Mutating a nanobody against an eL8/eL30/eS12/Gadd45 domain protein

The target is the ribosomal protein eL8/eL30/eS12/Gadd45 domain-containing protein from Latescibacteria bacterium.

Target sequence: MGKVEEYLGLAAKAGKVAAGRTAVEKALWRGRGYLVLLTRECGRDVQRRFRGLAERFGVPVAPVDGDLGRAIGMPGKVVAVLTDPNLARQVLLNIDKDRLERAIPLATPD

Starting nanobody, numbered sequentially along the chain: QVQLVESGGGLVQAGGSLRLSCAASGSVSGLKSMGWYRQAPGKQRDFLAVIYDFGGSDYADSVKGRFTISRDNAKNTAYLQMNSLKVEDTAVYYCAAIAGRYSPRVYWGQGTQVTVSS

Folding the sequences together gives this model.
């Protein structure tokens, strides 16, 4: 998560993050969203709603396996959207890399 | 929804080379990153390499310079070229992929055995 947290912090300092349900919806409707971020702690309804909105606007979704709110300086936020295309690309790349580098599947019998 | 099938494993002498393939099928329109891992008996599964749909790749330090990951996007297939193989490279090799633009998931293959003899 080190590089992901670093890029998220940079995006927040640059004013390129909208965080929270209302702010993310607003950014998506205004055409300013480039990557939607969801934590595992957000509930199923929040997951469904924001994946649906992201799909409607053609904006990719990436899961965050850490404390998103802390990384962006907005404690308690479980959903955010990056509003800069270059930062969105870097965050997505590093989330994908971390997931593949750290993925250890649970063995499933049969 | 995505199935991954590895092939190309087998027995090879130390110093030899082997090329692994991982073919993805199913809901592959959202296929993004593909990677390779290995697991030796009694050890944890180790990351080896990852390649992204837009190009670009990264490697674990332990295999950098000996292993090369590549992909053919038209065939939804990733490859691992393994050169200068050592007995310590003996393991089951697994392919993994991330797929899904709006609900991304990690998918795993069943593995292919690579055995390096001295």
């Amino acid at each position: 998560m080190g590089k992901v947290e670093e890029y998220l912090g940079l995006a927040a300092k640059a004013g390129k993050v909208a965080a929270g349900r209302t702010a993310v919806e607003k950014a998506l409707w205004r055409g300013r969203g480039y990557l939607v971020l969801l934590t595992r702690e957000c509930g199923r309804d929040v997951q469904r709603r924001f994946r649906g909105l992201a799909e409607r606007f053609g904006v990719p979704v990436a899961p965050v396996d850490g404390d998103l709110g802390r990384a962006i300086g907005m404690p308690g936020k479980v959903v955010a959207v990056l509003t800069d295309p270059n930062l969105a690309r870097q965050v997505l790349l590093n989330i994908d890399k971390d997931r593949l580098e750290r993925a250890i599947p649970l063995a499933t019998p049969d | 929804q995505v199935q991954l099938v590895e092939s190309g494993g087998g027995l090879v002498q130390a110093g030899g080379s082997l090329r692994l393939s991982c073919a993805a099928s199913g809901s592959v329109s959202g296929l993004k990153s593909m990677g390779w891992y290995r697991q030796a008996p009694g050890k944890q599964r180790d990351f080896l390499a990852v390649i992204y749909d837009f190009g670009g790749s990264d490697y674990a330090d332990s295999v950098k310079g000996r292993f090369t990951i590549s992909r053919d996007n038209a065939k939804n297939t990733a490859y691992l070229q393994m050169n200068s193989l050592k007995v310590e490279d003996t393991a089951v090799y697994y392919c993994a992929a991330i797929a899904g633009r709006y609900s991304p998931r990690v998918y795993w293959g069943q593995g292919t055995q690579v055995t390096v003899s001295s």

All structures and outcomes here come from computational predictions assessed at the interface, not from measurements.

1. What happens if we make Arg101→Gly in the nanobody's CDR3? The mutant is far inferior by the score. Arginine lies against target Pro60 and hydrogen-bonds to the backbone of Gly58, while its own backbone pairs with that of target Val61. With glycine, the nanobody cannot be placed reliably, perhaps because the loop loses a side chain and gains flexibility. The starting sequence remains the working design.

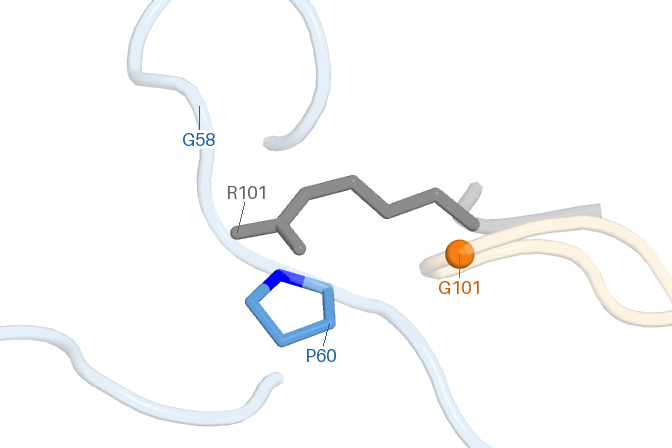
Arg101→Gly, overlaid on the earlier pose, with the old side chain in gray, the new residue in orange, and target Gly58 and Pro60 in blue. The close-ups each come from a single predicted structure, whose polar contacts are dashed; the discussion ignores those that don't recur across predictions.

2. How about Phe54→Leu in CDR2 together with Arg105→Thr in CDR3? The pair is predicted to be beneficial, and both mutations enter the working design. Phenylalanine rests on target Leu93, whereas leucine finds no lasting partner, and position 105 only grazes target Arg99 before and after. These contacts do not explain the gain.

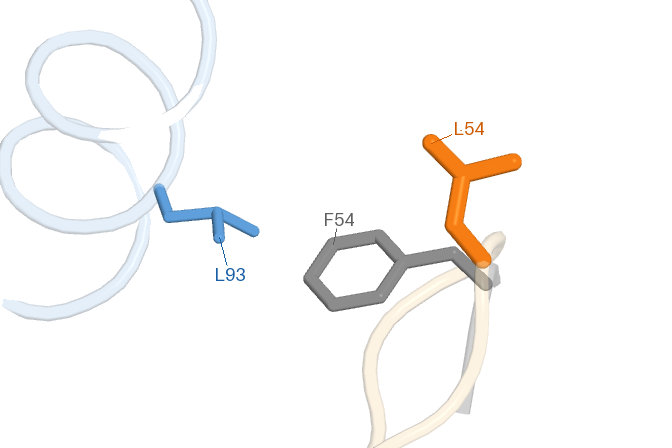
Phe54→Leu beside target Leu93.

3. What would you expect from Arg101→Val? This mutation is predicted to be deleterious. Valine preserves the contact with target Pro60 and the backbone pairing with Val61, but the hydrogen bond to target Gly58 disappears. A short, nonpolar side chain seems to do only part of arginine's job.

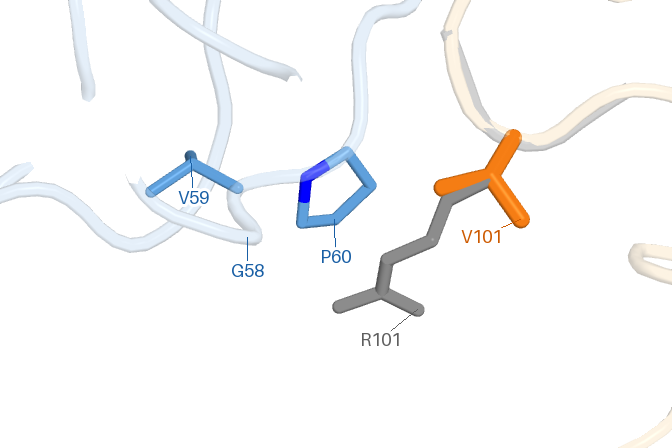
Arg101→Val with target Gly58, Val59 and Pro60.

4. Suppose we combine Lys32→Tyr in CDR1 with Val106→Gln in CDR3? The result is greatly inferior by the score, with no dependable model of the complex. In the working design, Lys32 forms a salt bridge with target Asp96, and Val106 leans on target Arg99. Removing the positive charge is a plausible cause, but the polar glutamine could also contribute.

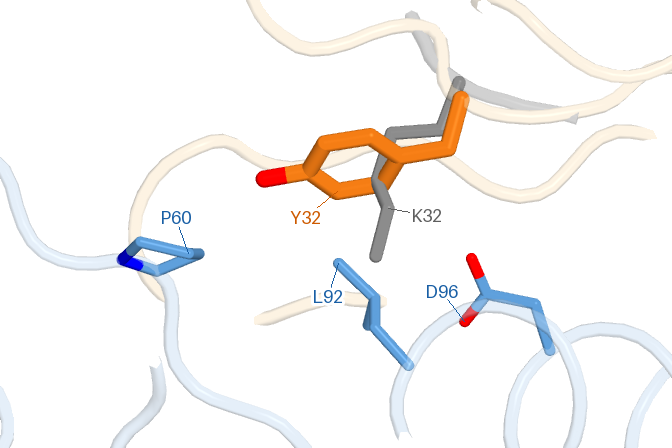
Lys32→Tyr, overlaid on the earlier pose, with target Pro60, Leu92 and Asp96.

5. And Lys32→Arg on its own? This mutant is superior by the score and becomes the working design. Arginine keeps the salt bridge to target Asp96 and adds packing against Leu92 on the same helix. That extra reach apparently outweighs having the like charge of target Arg99 nearby.

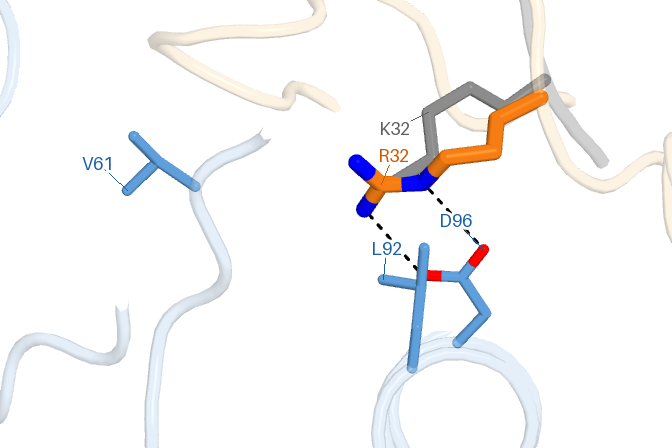
Lys32→Arg among target Val61, Leu92 and Asp96.

6. How does CDR3 respond to Arg101→Leu plus Pro104→Phe? Together they are predicted to be strongly deleterious, and the nanobody's placement becomes uncertain. Beforehand, Arg101 holds target Gly58, Pro60 and Val61, while Pro104 touches target Val61 and makes a backbone hydrogen bond to Arg99. Leucine lacks arginine's polar tip, and phenylalanine replaces a compact, loop-stiffening ring with a bulky side chain, so either could be responsible.

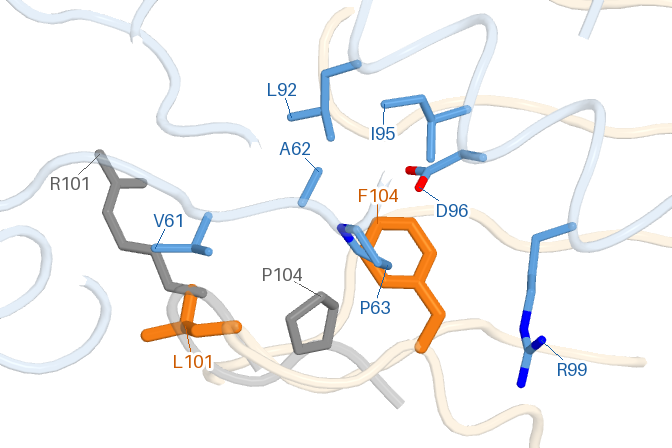
Arg101→Leu and Pro104→Phe near target residues including Val61, Pro63, Asp96 and Arg99.

7. Where do Ser33→Thr in CDR1 and Tyr52→Met in CDR2 take us? The combination is predicted to be beneficial, and both are carried forward. Threonine, like serine, touches and hydrogen-bonds to target Asp96. Where tyrosine meets only target Leu93, flexible methionine spreads across Arg89, Leu92 and Leu93. Elsewhere, nanobody Arg32 gains a hydrogen bond to the backbone of target Val61, and nanobody Tyr37 and Val50 reach target Ile104 and Leu93, respectively. In exchange, Tyr37 gives up its bond to the backbone of target Leu100, and nanobody Phe47 leaves target Glu101. A closer fit along the helix may explain the gain, though neither mutation is tested alone.

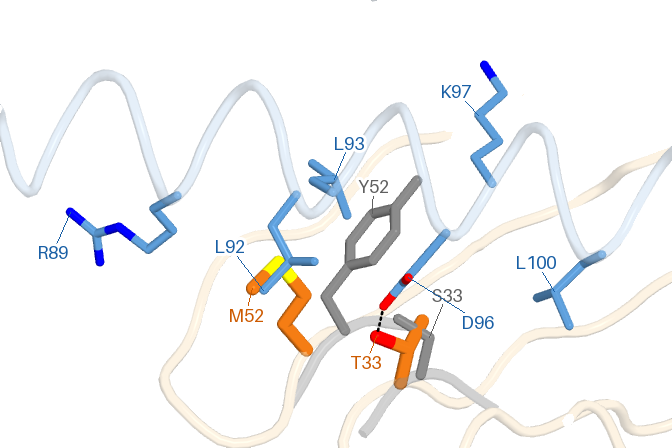
Ser33→Thr and Tyr52→Met facing target Arg89, Leu92, Leu93, Asp96, Lys97 and Leu100.

8. What does Ile98→His do in CDR3? By the score, the mutant is far inferior. Isoleucine sits against target Asp96 and Leu100, whereas histidine meets Arg99 instead. Nanobody Arg101 also loses its hold on target Gly58, Pro60 and Val61, suggesting that a polar ring here disturbs the loop further along.

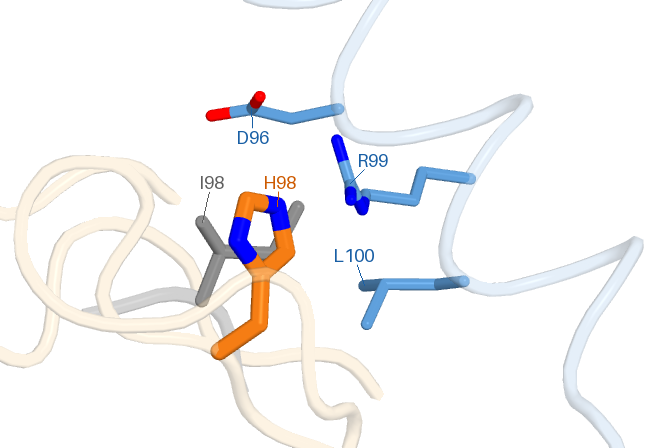
Ile98→His with target Asp96, Arg99 and Leu100.

9. What about a nonpolar ring, Ile98→Phe? It too is predicted to be strongly deleterious. Phenylalanine retains target Asp96 and Leu100 and adds Arg99, but nanobody Ala96 parts from target Leu100, and nanobody Tyr102 from target Gly58 and Val59. Both rings cost their neighbours contacts, so isoleucine's shape probably matters as well as its hydrophobicity.

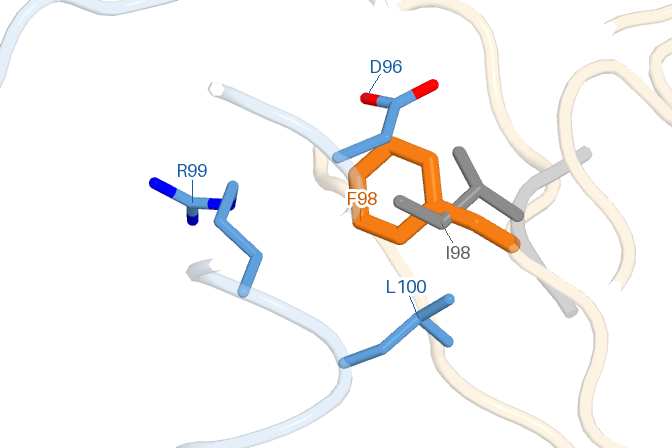
Ile98→Phe with target Asp96, Arg99 and Leu100.

10. Further along CDR3, how does Ser103→Trp fare? It is inferior by the score. Serine scarcely reaches target Arg51, while tryptophan lies against it. Aromatic rings often pair well with arginine, so the contacts leave this result unexplained.

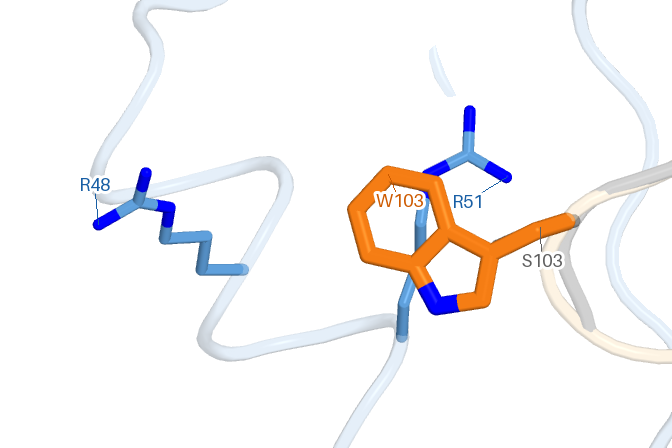
Ser103→Trp near target Arg48 and Arg51.

11. What follows from Leu54→Lys with Ser103→Asn? The pair is predicted to be neutral and is not kept. Lysine loses leucine's faint contact with target Arg89, from which nanobody Met52 also withdraws. Asparagine, like serine, only brushes target Arg51. Both replaced side chains are marginal to the interface, which may be why so little changes.

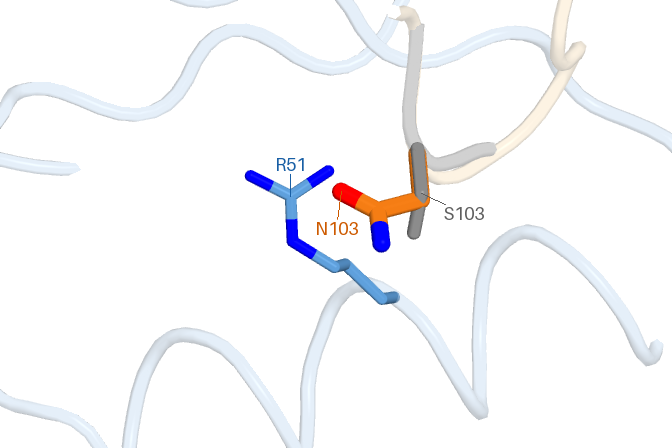
Ser103→Asn beside target Arg51.

12. How would you call Val50→Trp in CDR2? It is predicted to be deleterious. Tryptophan keeps valine's contact with target Leu93 and adds Lys97. However, nanobody Arg32 loses its hydrogen bond to target Val61, and nanobody Met52 and Ala96 separate from target Arg89 and Leu100, respectively. The large ring may wedge the surfaces apart.

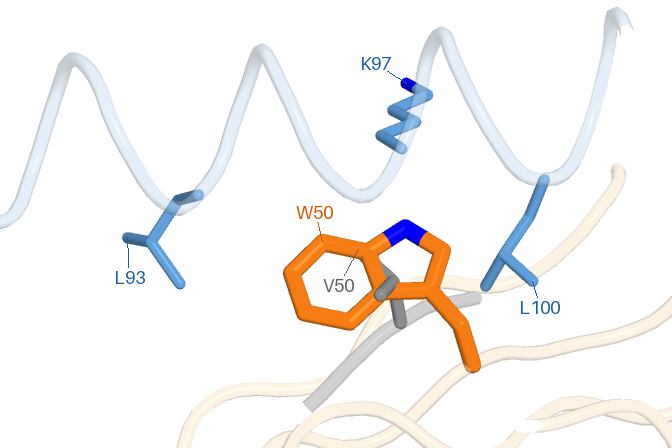
Val50→Trp with target Leu93, Lys97 and Leu100.

13. Staying in CDR2, what comes of Gly55→Ser? The mutation is predicted to be neutral, and the working design keeps glycine. Either residue only skims target Arg89, so the added hydroxyl appears to have little to do.

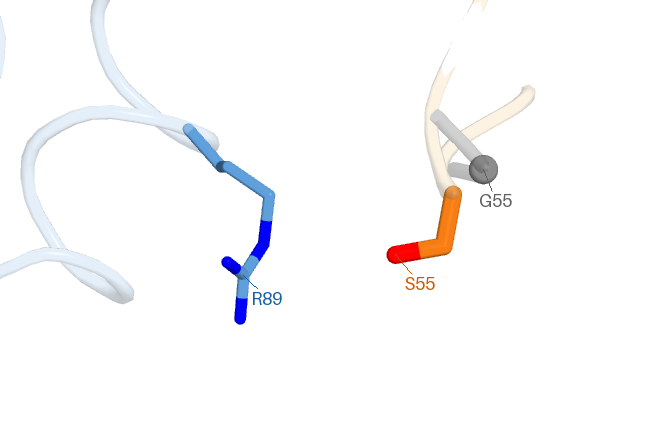
Gly55→Ser next to target Arg89.

14. What if Thr33→Asn in CDR1 accompanies Ser57→Ile in CDR2? This mutant is much inferior by the score and yields no trustworthy binding arrangement. Thr33 nestles against target Asp96 and hydrogen-bonds to it, while Ser57 hardly meets target Leu93. Losing the hydroxyl that serine and threonine both supply at position 33 may matter, but so may the added bulk at 57.

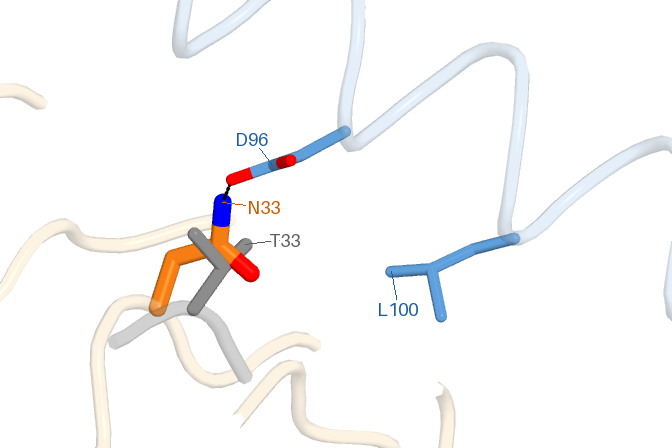
Thr33→Asn with target Asp96 and Leu100.

15. How do Tyr102→Phe and Thr105→Leu, both in CDR3, turn out? They are predicted to be deleterious together. Phenylalanine keeps the backbone hydrogen bond to target Arg51 and the packing against Ala54, Glu55, Gly58 and Val59, but no longer reaches Val61. Leucine loses threonine's light touch on target Arg99. Tyrosine's hydroxyl may complete the fit, although the two effects cannot be separated.

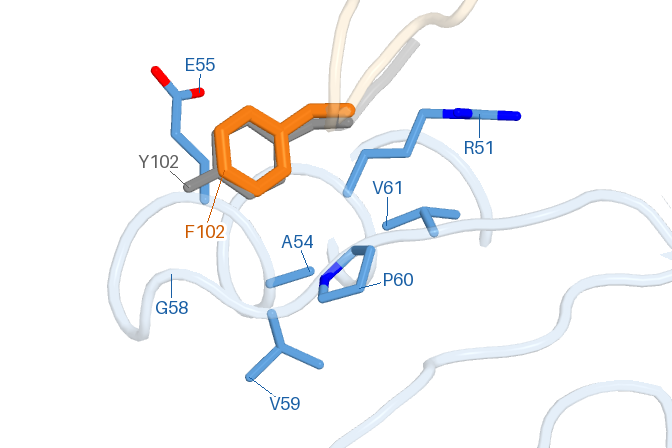
Tyr102→Phe among target Arg51, Ala54, Glu55 and Gly58 through Val61.

16. What happens with Leu54→Phe, which restores the starting residue? The mutant is superior by the score and becomes the working design. Leucine only grazes target Arg89, whereas phenylalanine settles against it, and nanobody Met52 gives up that contact. The flat ring plausibly suits arginine's side chain. At the start, Phe54 met target Leu93 instead, so its value may depend on its neighbours.

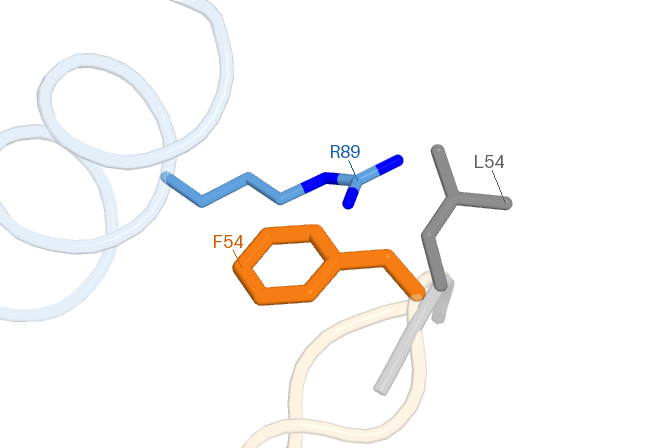
Leu54→Phe beside target Arg89.

The best design overall is mutant 16, which carries Lys32→Arg, Ser33→Thr, Tyr52→Met and Arg105→Thr. It is far superior to the start by the score, and its interface is predicted with confidence.

Final sequence: QVQLVESGGGLVQAGGSLRLSCAASGSVSGLRTMGWYRQAPGKQRDFLAVIMDFGGSDYADSVKGRFTISRDNAKNTAYLQMNSLKVEDTAVYYCAAIAGRYSPTVYWGQGTQVTVSS

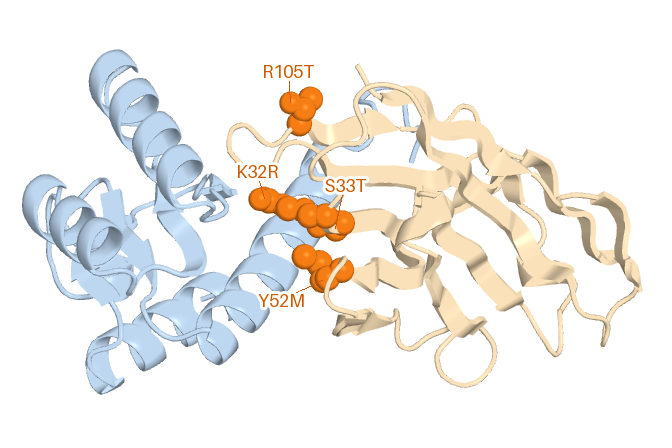
The whole final complex, with the target in pale blue, the nanobody in pale orange, and side chains that differ from the start as orange spheres.

So what does this target want from a binder? Around target Asp96, the predictions favor a long, positive side chain at nanobody position 32 and a small hydroxyl-bearing one at 33. Along the same helix, they favor flexible Met52 against target Leu92 and Leu93, aromatic Phe54 against target Arg89, and branched, aliphatic Ile98 against target Leu100. On the neighbouring patch, from target Arg51 to Val61, they favor keeping the nanobody's long Arg101 and aromatic Tyr102. The modelled interface also includes a salt bridge from nanobody Asp58 to target Lys97, and packing by framework Tyr37, Arg45, Phe47 and Trp108, though none of these is varied.

The predictions disfavor glycine or valine at nanobody position 101, histidine or phenylalanine at 98, and tryptophan at 50 or 103. They favor a side chain that preserves its neighbours' contacts over a larger one that gains contact at their expense.